The target was a LysR-family regulatory helix-turn-helix protein from Acinetobacter bohemicus.

Target sequence: MQLNALRYFVMVATTGSFAATAKHFQVPPSSVSRFISGLEQEIGQQLFYRNTRSVRLTEIGENTMSKLGMYLILLISLTSRLQVRVLV

Starting nanobody (VHH), numbered sequentially along the chain: QVQLQESGGGLVQPGGSLRLSCAASGSIASYLNMGWYRQPPGKQREWVATIYSSGLLLYADSVKGRFAISRDNAKNTVYLQMNDLKPEDTAVYYCNADRRGVRSWGQGTQVTVSS

Here is the predicted structure of the unmutated complex.
Amino acid sequence: MQLNALRYFVMVATTGSFAATAKHFQVPPSSVSRFISGLEQEIGQQLFYRNTRSVRLTEIGENTMSKLGMYLILLISLTSRLQVRVLV
Amino acid sequence: QVQLQESGGGLVQPGGSLRLSCAASGSIASYLNMGWYRQPPGKQREWVATIYSSGLLLYADSVKGRFAISRDNAKNTVYLQMNDLKPEDTAVYYCNADRRGVRSWGQGTQVTVSS
Repeated sequence: MQLNALRYFVMVATTGSFAATAKHFQVPPSSVSRFISGLEQEIGQQLFYRNTRSVRLTEIGENTMSKLGMYLILLISLTSRLQVRVLV
Repeated sequence: QVQLQESGGGLVQPGGSLRLSCAASGSIASYLNMGWYRQPPGKQREWVATIYSSGLLLYADSVKGRFAISRDNAKNTVYLQMNDLKPEDTAVYYCNADRRGVRSWGQGTQVTVSS
């Protein structure tokens, strides 16, 4: 799912670890890797270098994380307003 | 590359509050993120909270609503305000900074929550 791929992307970027991300979401590490690879295939760009024990963002990955961070801040604000409206 | 020094740990009773500080030896404005990890006794280190340069704040589920991360770029310092502390929050807390995939770590500060 696209939503899970974004959640996994953010947490791998945060922790530098597919294993730590998998533990955080209580899923197999292979699921985290598969969803991230699917996201990279959809955008046609690598988001992480994977040739070390510590996973690092590519330049595209850093730009994506920065843009996504701004988008998530806005989305969280909107979601809070929608939740208030629905509950009231 | 950047040196990080945590402070503000101590002994506190359950329900109490502490504010941790992480002073950096250089400018923190250019870092992608800074954050806090903790290592409880006999357990592996675990992620607690992260603040991104964009302003995005992320928290582990176990601390959400109780802890607040913030930063002061002028002082090159990141803070962790810890409220409603519980015995399970007992750990060594480590500050972390990420620049271009290179992660810097502090020495840690002990937080003990005990009645």

All structures and binding effects here were computed rather than measured, and may be mistaken.

## Step 1: N33K + L56A

N33K + L56A was predicted to weaken binding sharply. The binder's N33, in CDR1, had only grazed target A13 and T14, while L56, in CDR2, had rested against G69, L72 and I73 on a target helix. The variant had no reliable bound pose. Shortening the leucine probably removed useful hydrophobic contact, though the lysine may have contributed. The starting design remained the current lead.

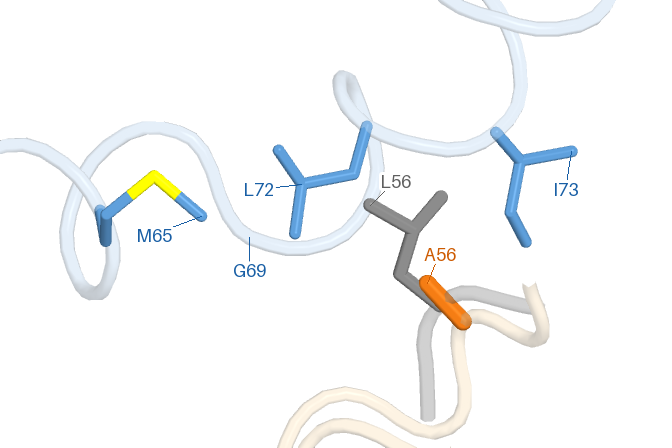
L56A near target M65, G69, L72 and I73, with the old side chain gray, the new one orange and target residues blue. Throughout, dashed lines are the polar contacts of just the one model drawn; the text follows the consensus of the predictions, so the two can differ.

## Step 2: Y31F

Y31F was predicted to boost binding and became the current lead. It removed a hydroxyl from CDR1, but neither ring made lasting contact with the target. Elsewhere, the backbone of binder G101 gained a hydrogen bond to target R56, so any benefit was presumably indirect.

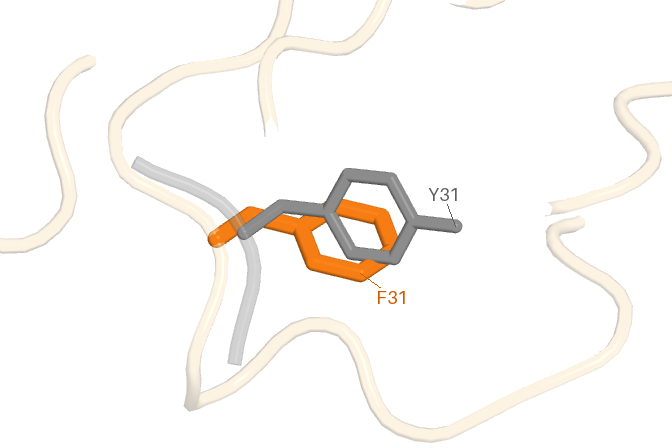
Y31F, with no target residue close enough to be drawn.

## Step 3: S30R + D98Y

With S30R + D98Y, the modelled interaction got stronger, and both changes were kept. CDR1 position 30 stayed clear of the target. In CDR3, D98 had merely brushed target A13, whereas the longer tyrosine hydrogen-bonded to the backbone of L57 in a target loop. Binder S54 also met target M70, and the R100 backbone bonded to target E62, while the G101 bond disappeared. Tyrosine's reach offered a plausible explanation, although the changes were not tested separately.

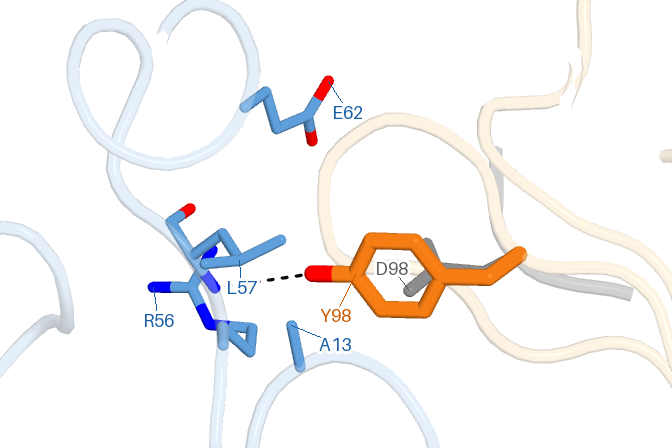
D98Y beside target A13, R56, L57 and E62.

## Step 4: G101W

G101W scored far below the current lead and was dropped. This CDR3 glycine had lain lightly against target R56 and E62, and tryptophan added packing against target Y49 and R56. Those contacts did not explain the loss. The loop may have needed glycine's flexibility or small size.

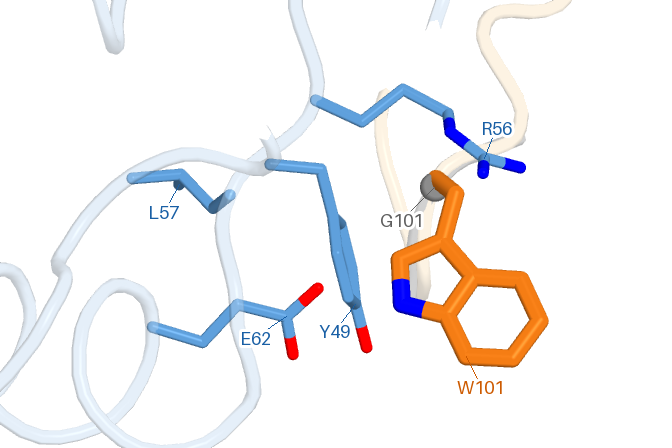
G101W among target Y49, R56, L57 and E62.

## Step 5: N33F + R100G

N33F + R100G left predicted binding about the same and was not kept. Phenylalanine pressed against target A13 and T14 more fully than asparagine had. In CDR3, glycine preserved the bond to target E62, which came from the backbone and needed no side chain. Binder L58 shifted from target T14 to V10, and Y98 settled against target L57, without net benefit.

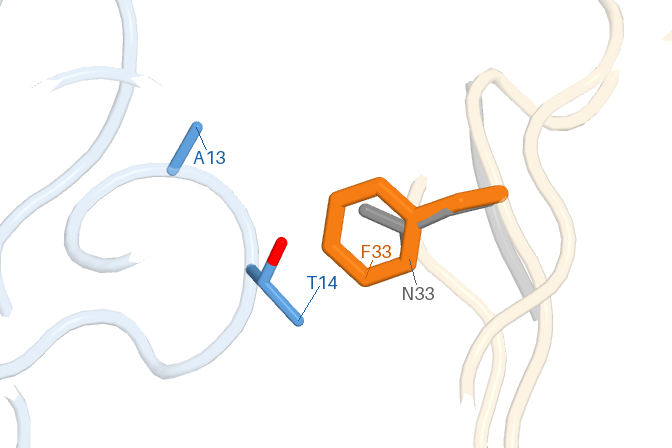
N33F next to target A13 and T14.

## Step 6: Y52P

Y52P was predicted to diminish binding severely and was discarded. The CDR2 tyrosine had hydrogen-bonded to target T14, including its backbone, while leaning on target M65. With proline, no dependable complex emerged. Proline lacks both the aromatic ring and the hydroxyl, and its constrained backbone may also have distorted CDR2.

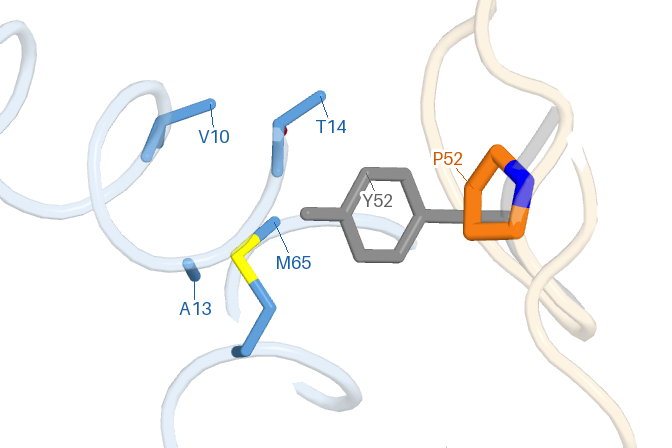
Y52P laid onto the earlier design's pose, with target V10, A13, T14 and M65.

## Step 7: L56H

The modelled interaction became much weaker with L56H, so leucine stayed. Histidine contacted target M70 and I73 and hydrogen-bonded to the M70 backbone, but gave up leucine's contacts with G69 and L72. Binder S54 and L58 also lost touch with target M70 and V88, respectively. A polar ring seemed a poor replacement on this hydrophobic patch, even with a new hydrogen bond.

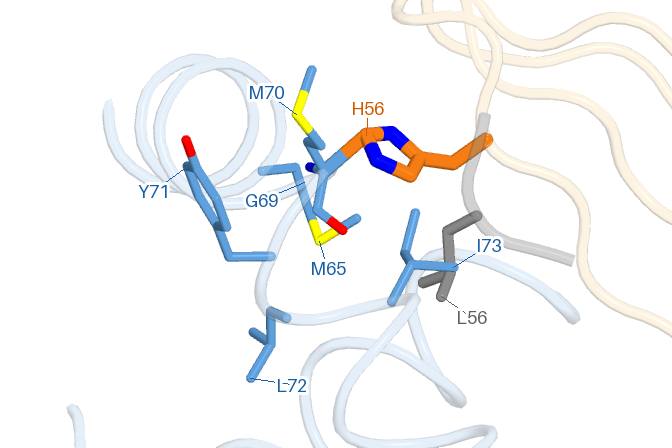
L56H alongside target M65, G69, M70, Y71, L72 and I73.

## Step 8: R103K

R103K scored below the current lead and was set aside. In that lead, the CDR3 arginine only skimmed target A13 through G16, though it had bonded to the A13 and T14 backbone in the starting design. Lysine skimmed just T14 and T15. Since the charge was unchanged, arginine's reach and broad hydrogen-bonding group probably mattered.

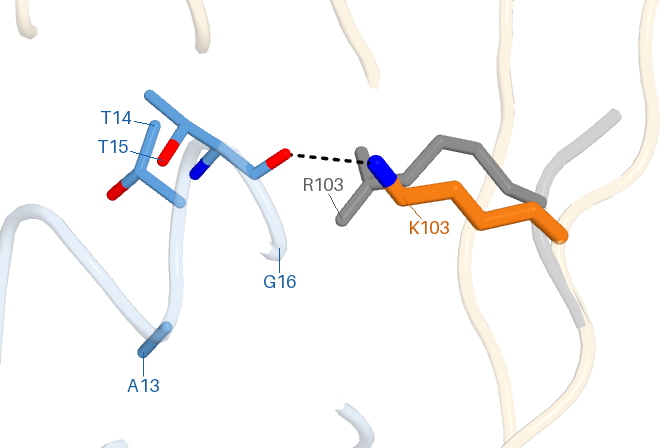
R103K near target A13, T14, T15 and G16.

## Step 9: R100K

R100K made no appreciable difference to predicted binding, and arginine was retained. The backbone bond to target E62 survived, and binder Y98 gained packing against target L57. Together with the glycine in step 5, this suggested that position 100 contributed mainly through its backbone.

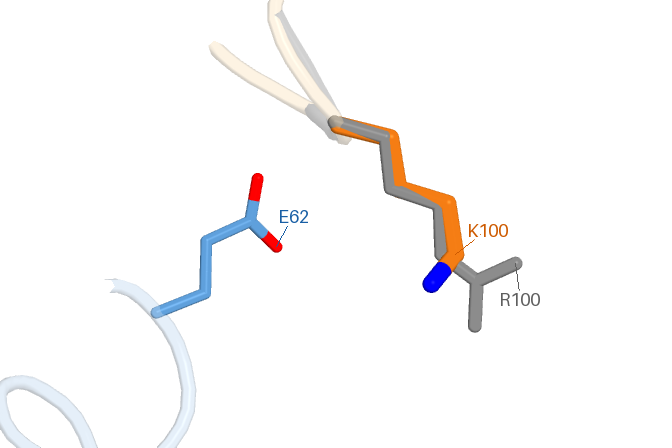
R100K beside target E62.

## Step 10: G55E + L58Q

G55E + L58Q was predicted to weaken binding greatly, and neither CDR2 change was kept. Glutamate, like glycine, hardly reached target I73. Glutamine preserved leucine's contact with target T14 but lost V88. The hydrogen bond from binder framework Y37 moved from the target's T14 backbone to that of T15, and binder L32 met target S66. Either added polarity near hydrophobic residues or the loss of a flexible glycine could have been responsible.

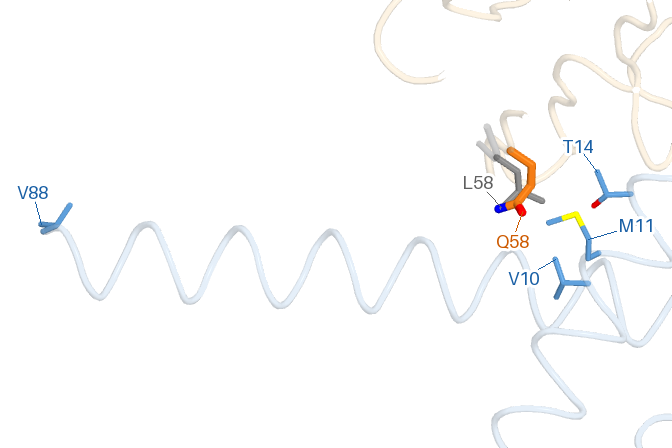
L58Q with target V10, M11, T14 and V88.

## Step 11: Y98R

After Y98R, the modelled interaction was far weaker, so tyrosine stayed. Arginine lost the hydrogen bond to the target's L57 backbone and made only glancing contact with A13 and G16. Neither charged residue seen here, aspartate or arginine, made that bond, suggesting that tyrosine's rigid ring placed its hydroxyl particularly well.

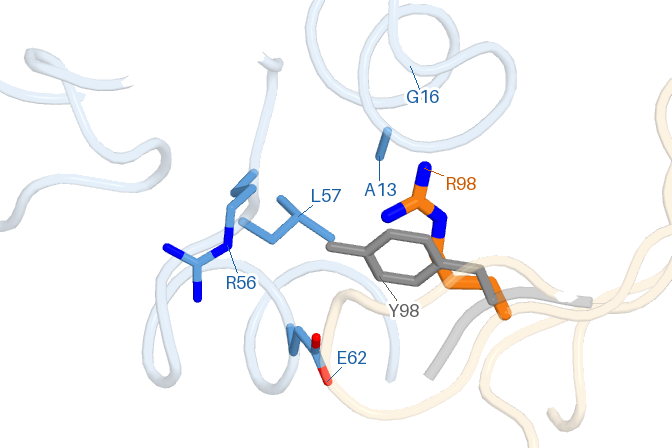
Y98R near target A13, G16, R56, L57 and E62.

## Step 12: N33L + S53R

N33L + S53R was predicted to strengthen binding, and the pair entered the current lead. Leucine, like asparagine, only brushed target A13 and T14. In CDR2, serine had made no steady contact, but the longer arginine hydrogen-bonded to target S66. Binder Y98 gained packing on target L57, while L32 and L58 lost theirs on target M65 and T14, respectively. The arginine bond was a likely contributor, but its share was not isolated.

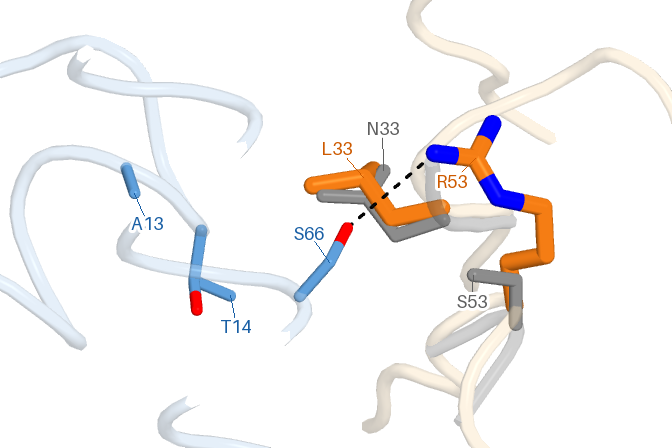
N33L + S53R with target A13, T14 and S66.

## Step 13: L32K + L33I

L32K + L33I scored far below the current lead and was abandoned. In CDR1, L32 had sat loosely by target L57, E62 and S66, and lysine formed a salt bridge with E62. Isoleucine at 33 remained as marginal as leucine. Meanwhile, binder R53, S54 and Y98 lost their respective bond to target S66 and packing on G69 and L57. These losses may have outweighed the salt bridge and some added packing around target T14.

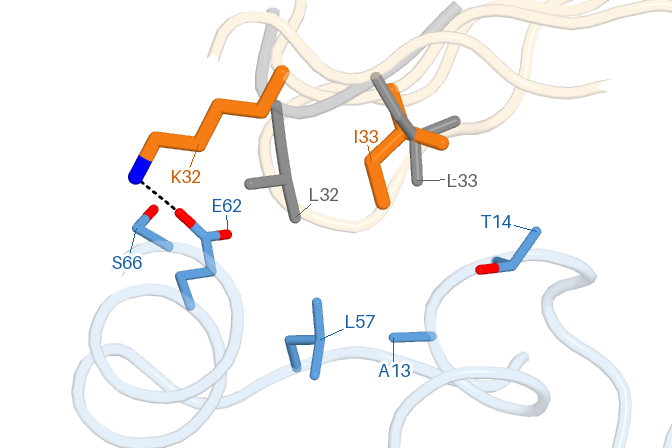
L32K + L33I with target A13, T14, L57, E62 and S66.

## Step 14: G55S + L56F

G55S + L56F was predicted to diminish binding substantially and was not adopted. Serine lost glycine's faint contact with target I73. Phenylalanine covered target G69, L72 and I73 as leucine had, and added M65. However, binder S54 left target G69, and the R100 backbone lost its bond to target E62. The bulkier ring or the replaced glycine may have shifted the fit.

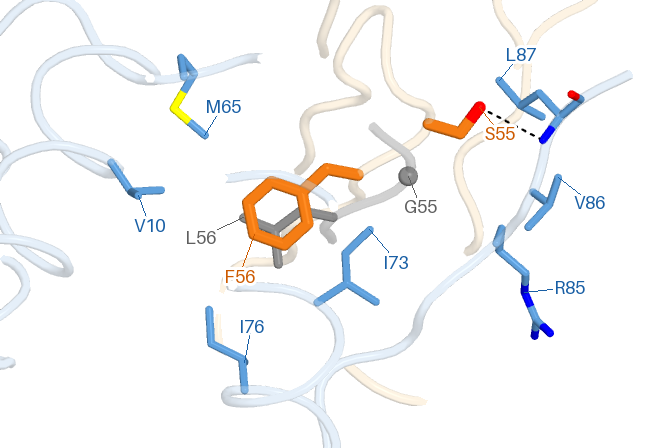
G55S + L56F with target V10, M65, I73, I76, R85, V86 and L87.

## Step 15: R53K + L56F

The modelled interaction got weaker with R53K + L56F, leaving the current lead in place. Phenylalanine again added target M65 to leucine's contacts, but lysine failed to keep arginine's bond to target S66. That loss could explain the decline. Phenylalanine was never tested alone, so its own effect remained uncertain.

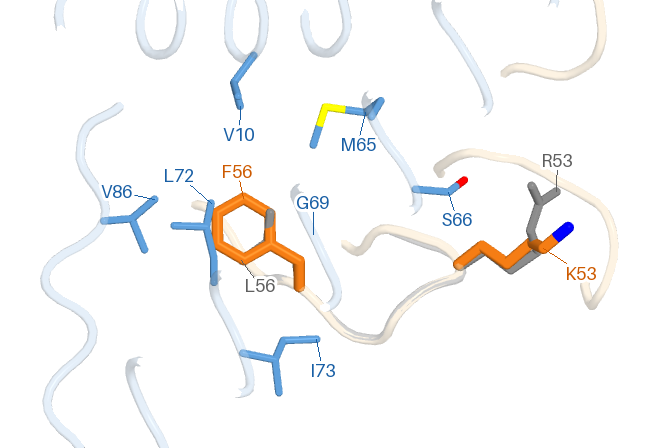
R53K + L56F with target V10, M65, S66, G69, L72, I73 and V86.

## Step 16: L32K

L32K alone was predicted to weaken binding sharply and was discarded. Lysine again replaced leucine's loose contacts with a salt bridge to target E62, and binder framework Q44 and E46 engaged target K23. Yet binder Y37 and Y52 lost their bonds to the target's T14 backbone, and R53 lost its bond to S66. Lysine was thus sufficient for a drop like that in step 13, apparently by pulling the interface out of alignment.

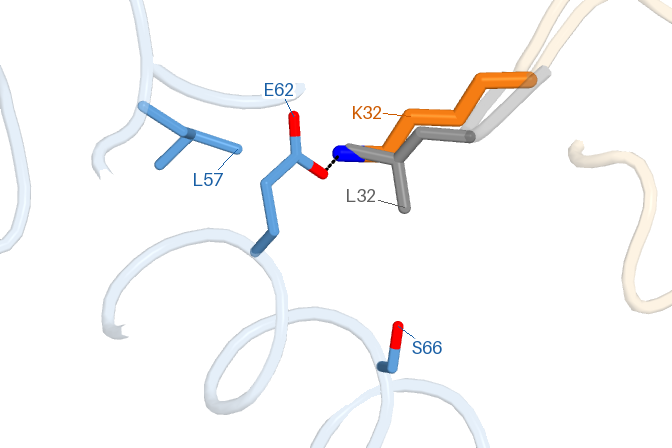
L32K beside target L57, E62 and S66.

## Step 17: S54L + R103M

S54L + R103M scored far below the current lead, and neither change was carried forward. Binder S54 had nestled against target G69, and R103 had hydrogen-bonded to the target's A13 and T14 backbone. No trustworthy pose remained. Leucine may have crowded the helix, and methionine's side chain cannot donate hydrogen bonds, but these effects could not be separated.

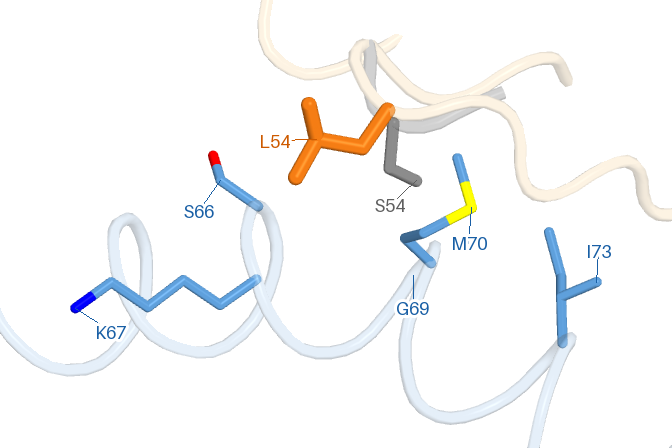
S54L near target S66, K67, G69, M70 and I73.

## Step 18: R103E

R103E was predicted to diminish binding heavily, so arginine stayed. Glutamate lost the bonds to the target's A13 and T14 backbone and found no stable contact. Those residues lie near a helix end, where exposed carbonyl oxygens favor positive hydrogen-bond donors. This would explain why lysine was a partial substitute and glutamate a poor one.

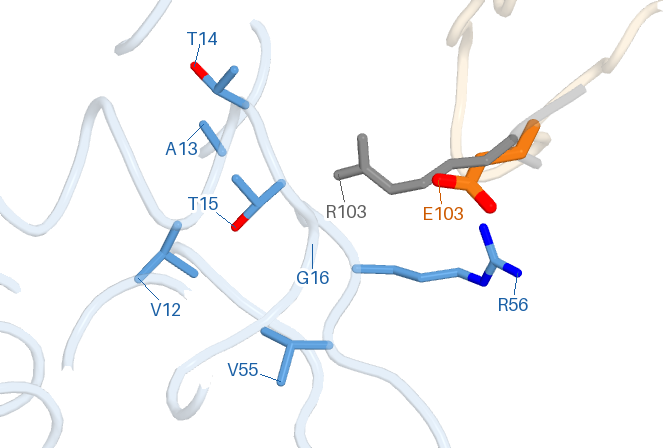
R103E with target V12, A13, T14, T15, G16, V55 and R56.

## The final design and the target's preferences

The best design came from step 12 and carried S30R + Y31F + N33L + S53R + D98Y. It was predicted to bind far more strongly than the starting nanobody, with a confidently modelled interface.

Final sequence: QVQLQESGGGLVQPGGSLRLSCAASGSIARFLLMGWYRQPPGKQREWVATIYRSGLLLYADSVKGRFAISRDNAKNTVYLQMNDLKPEDTAVYYCNAYRRGVRSWGQGTQVTVSS

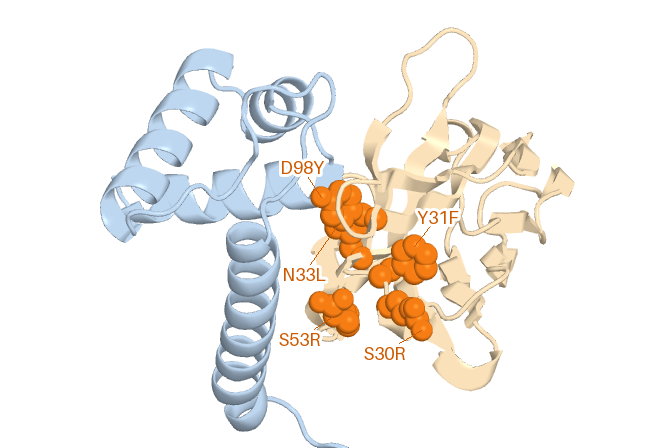
The whole final complex, with the target pale blue, the binder pale orange and side chains that differ from the start as orange spheres.

The predictions favored an interface centered on target T14, with hydrogen bonds from binder Y37, Y52 and R103 and packing from W47 and T50. Tyrosine suited binder position 52, and arginine suited 103 better than lysine or glutamate. Binder Y37, W47 and T50 were never varied.

Along the target helix from E62 to I73, the favored binder had leucine at 56 for the hydrophobic patch, a small serine at 54 against G69, and arginine at 53 to reach S66. Tyrosine at 98 engaged the target's L57 loop, while position 100 bonded to target E62 through its backbone and tolerated different side chains.

The predictions argued against binder K32, P52, H56, R98 and W101. Replacing G55 or L58 also looked risky, though only in paired changes. Overall, they favored keeping the T14 network and the hydrophobic patch intact over adding a salt bridge or bulky contact at their expense.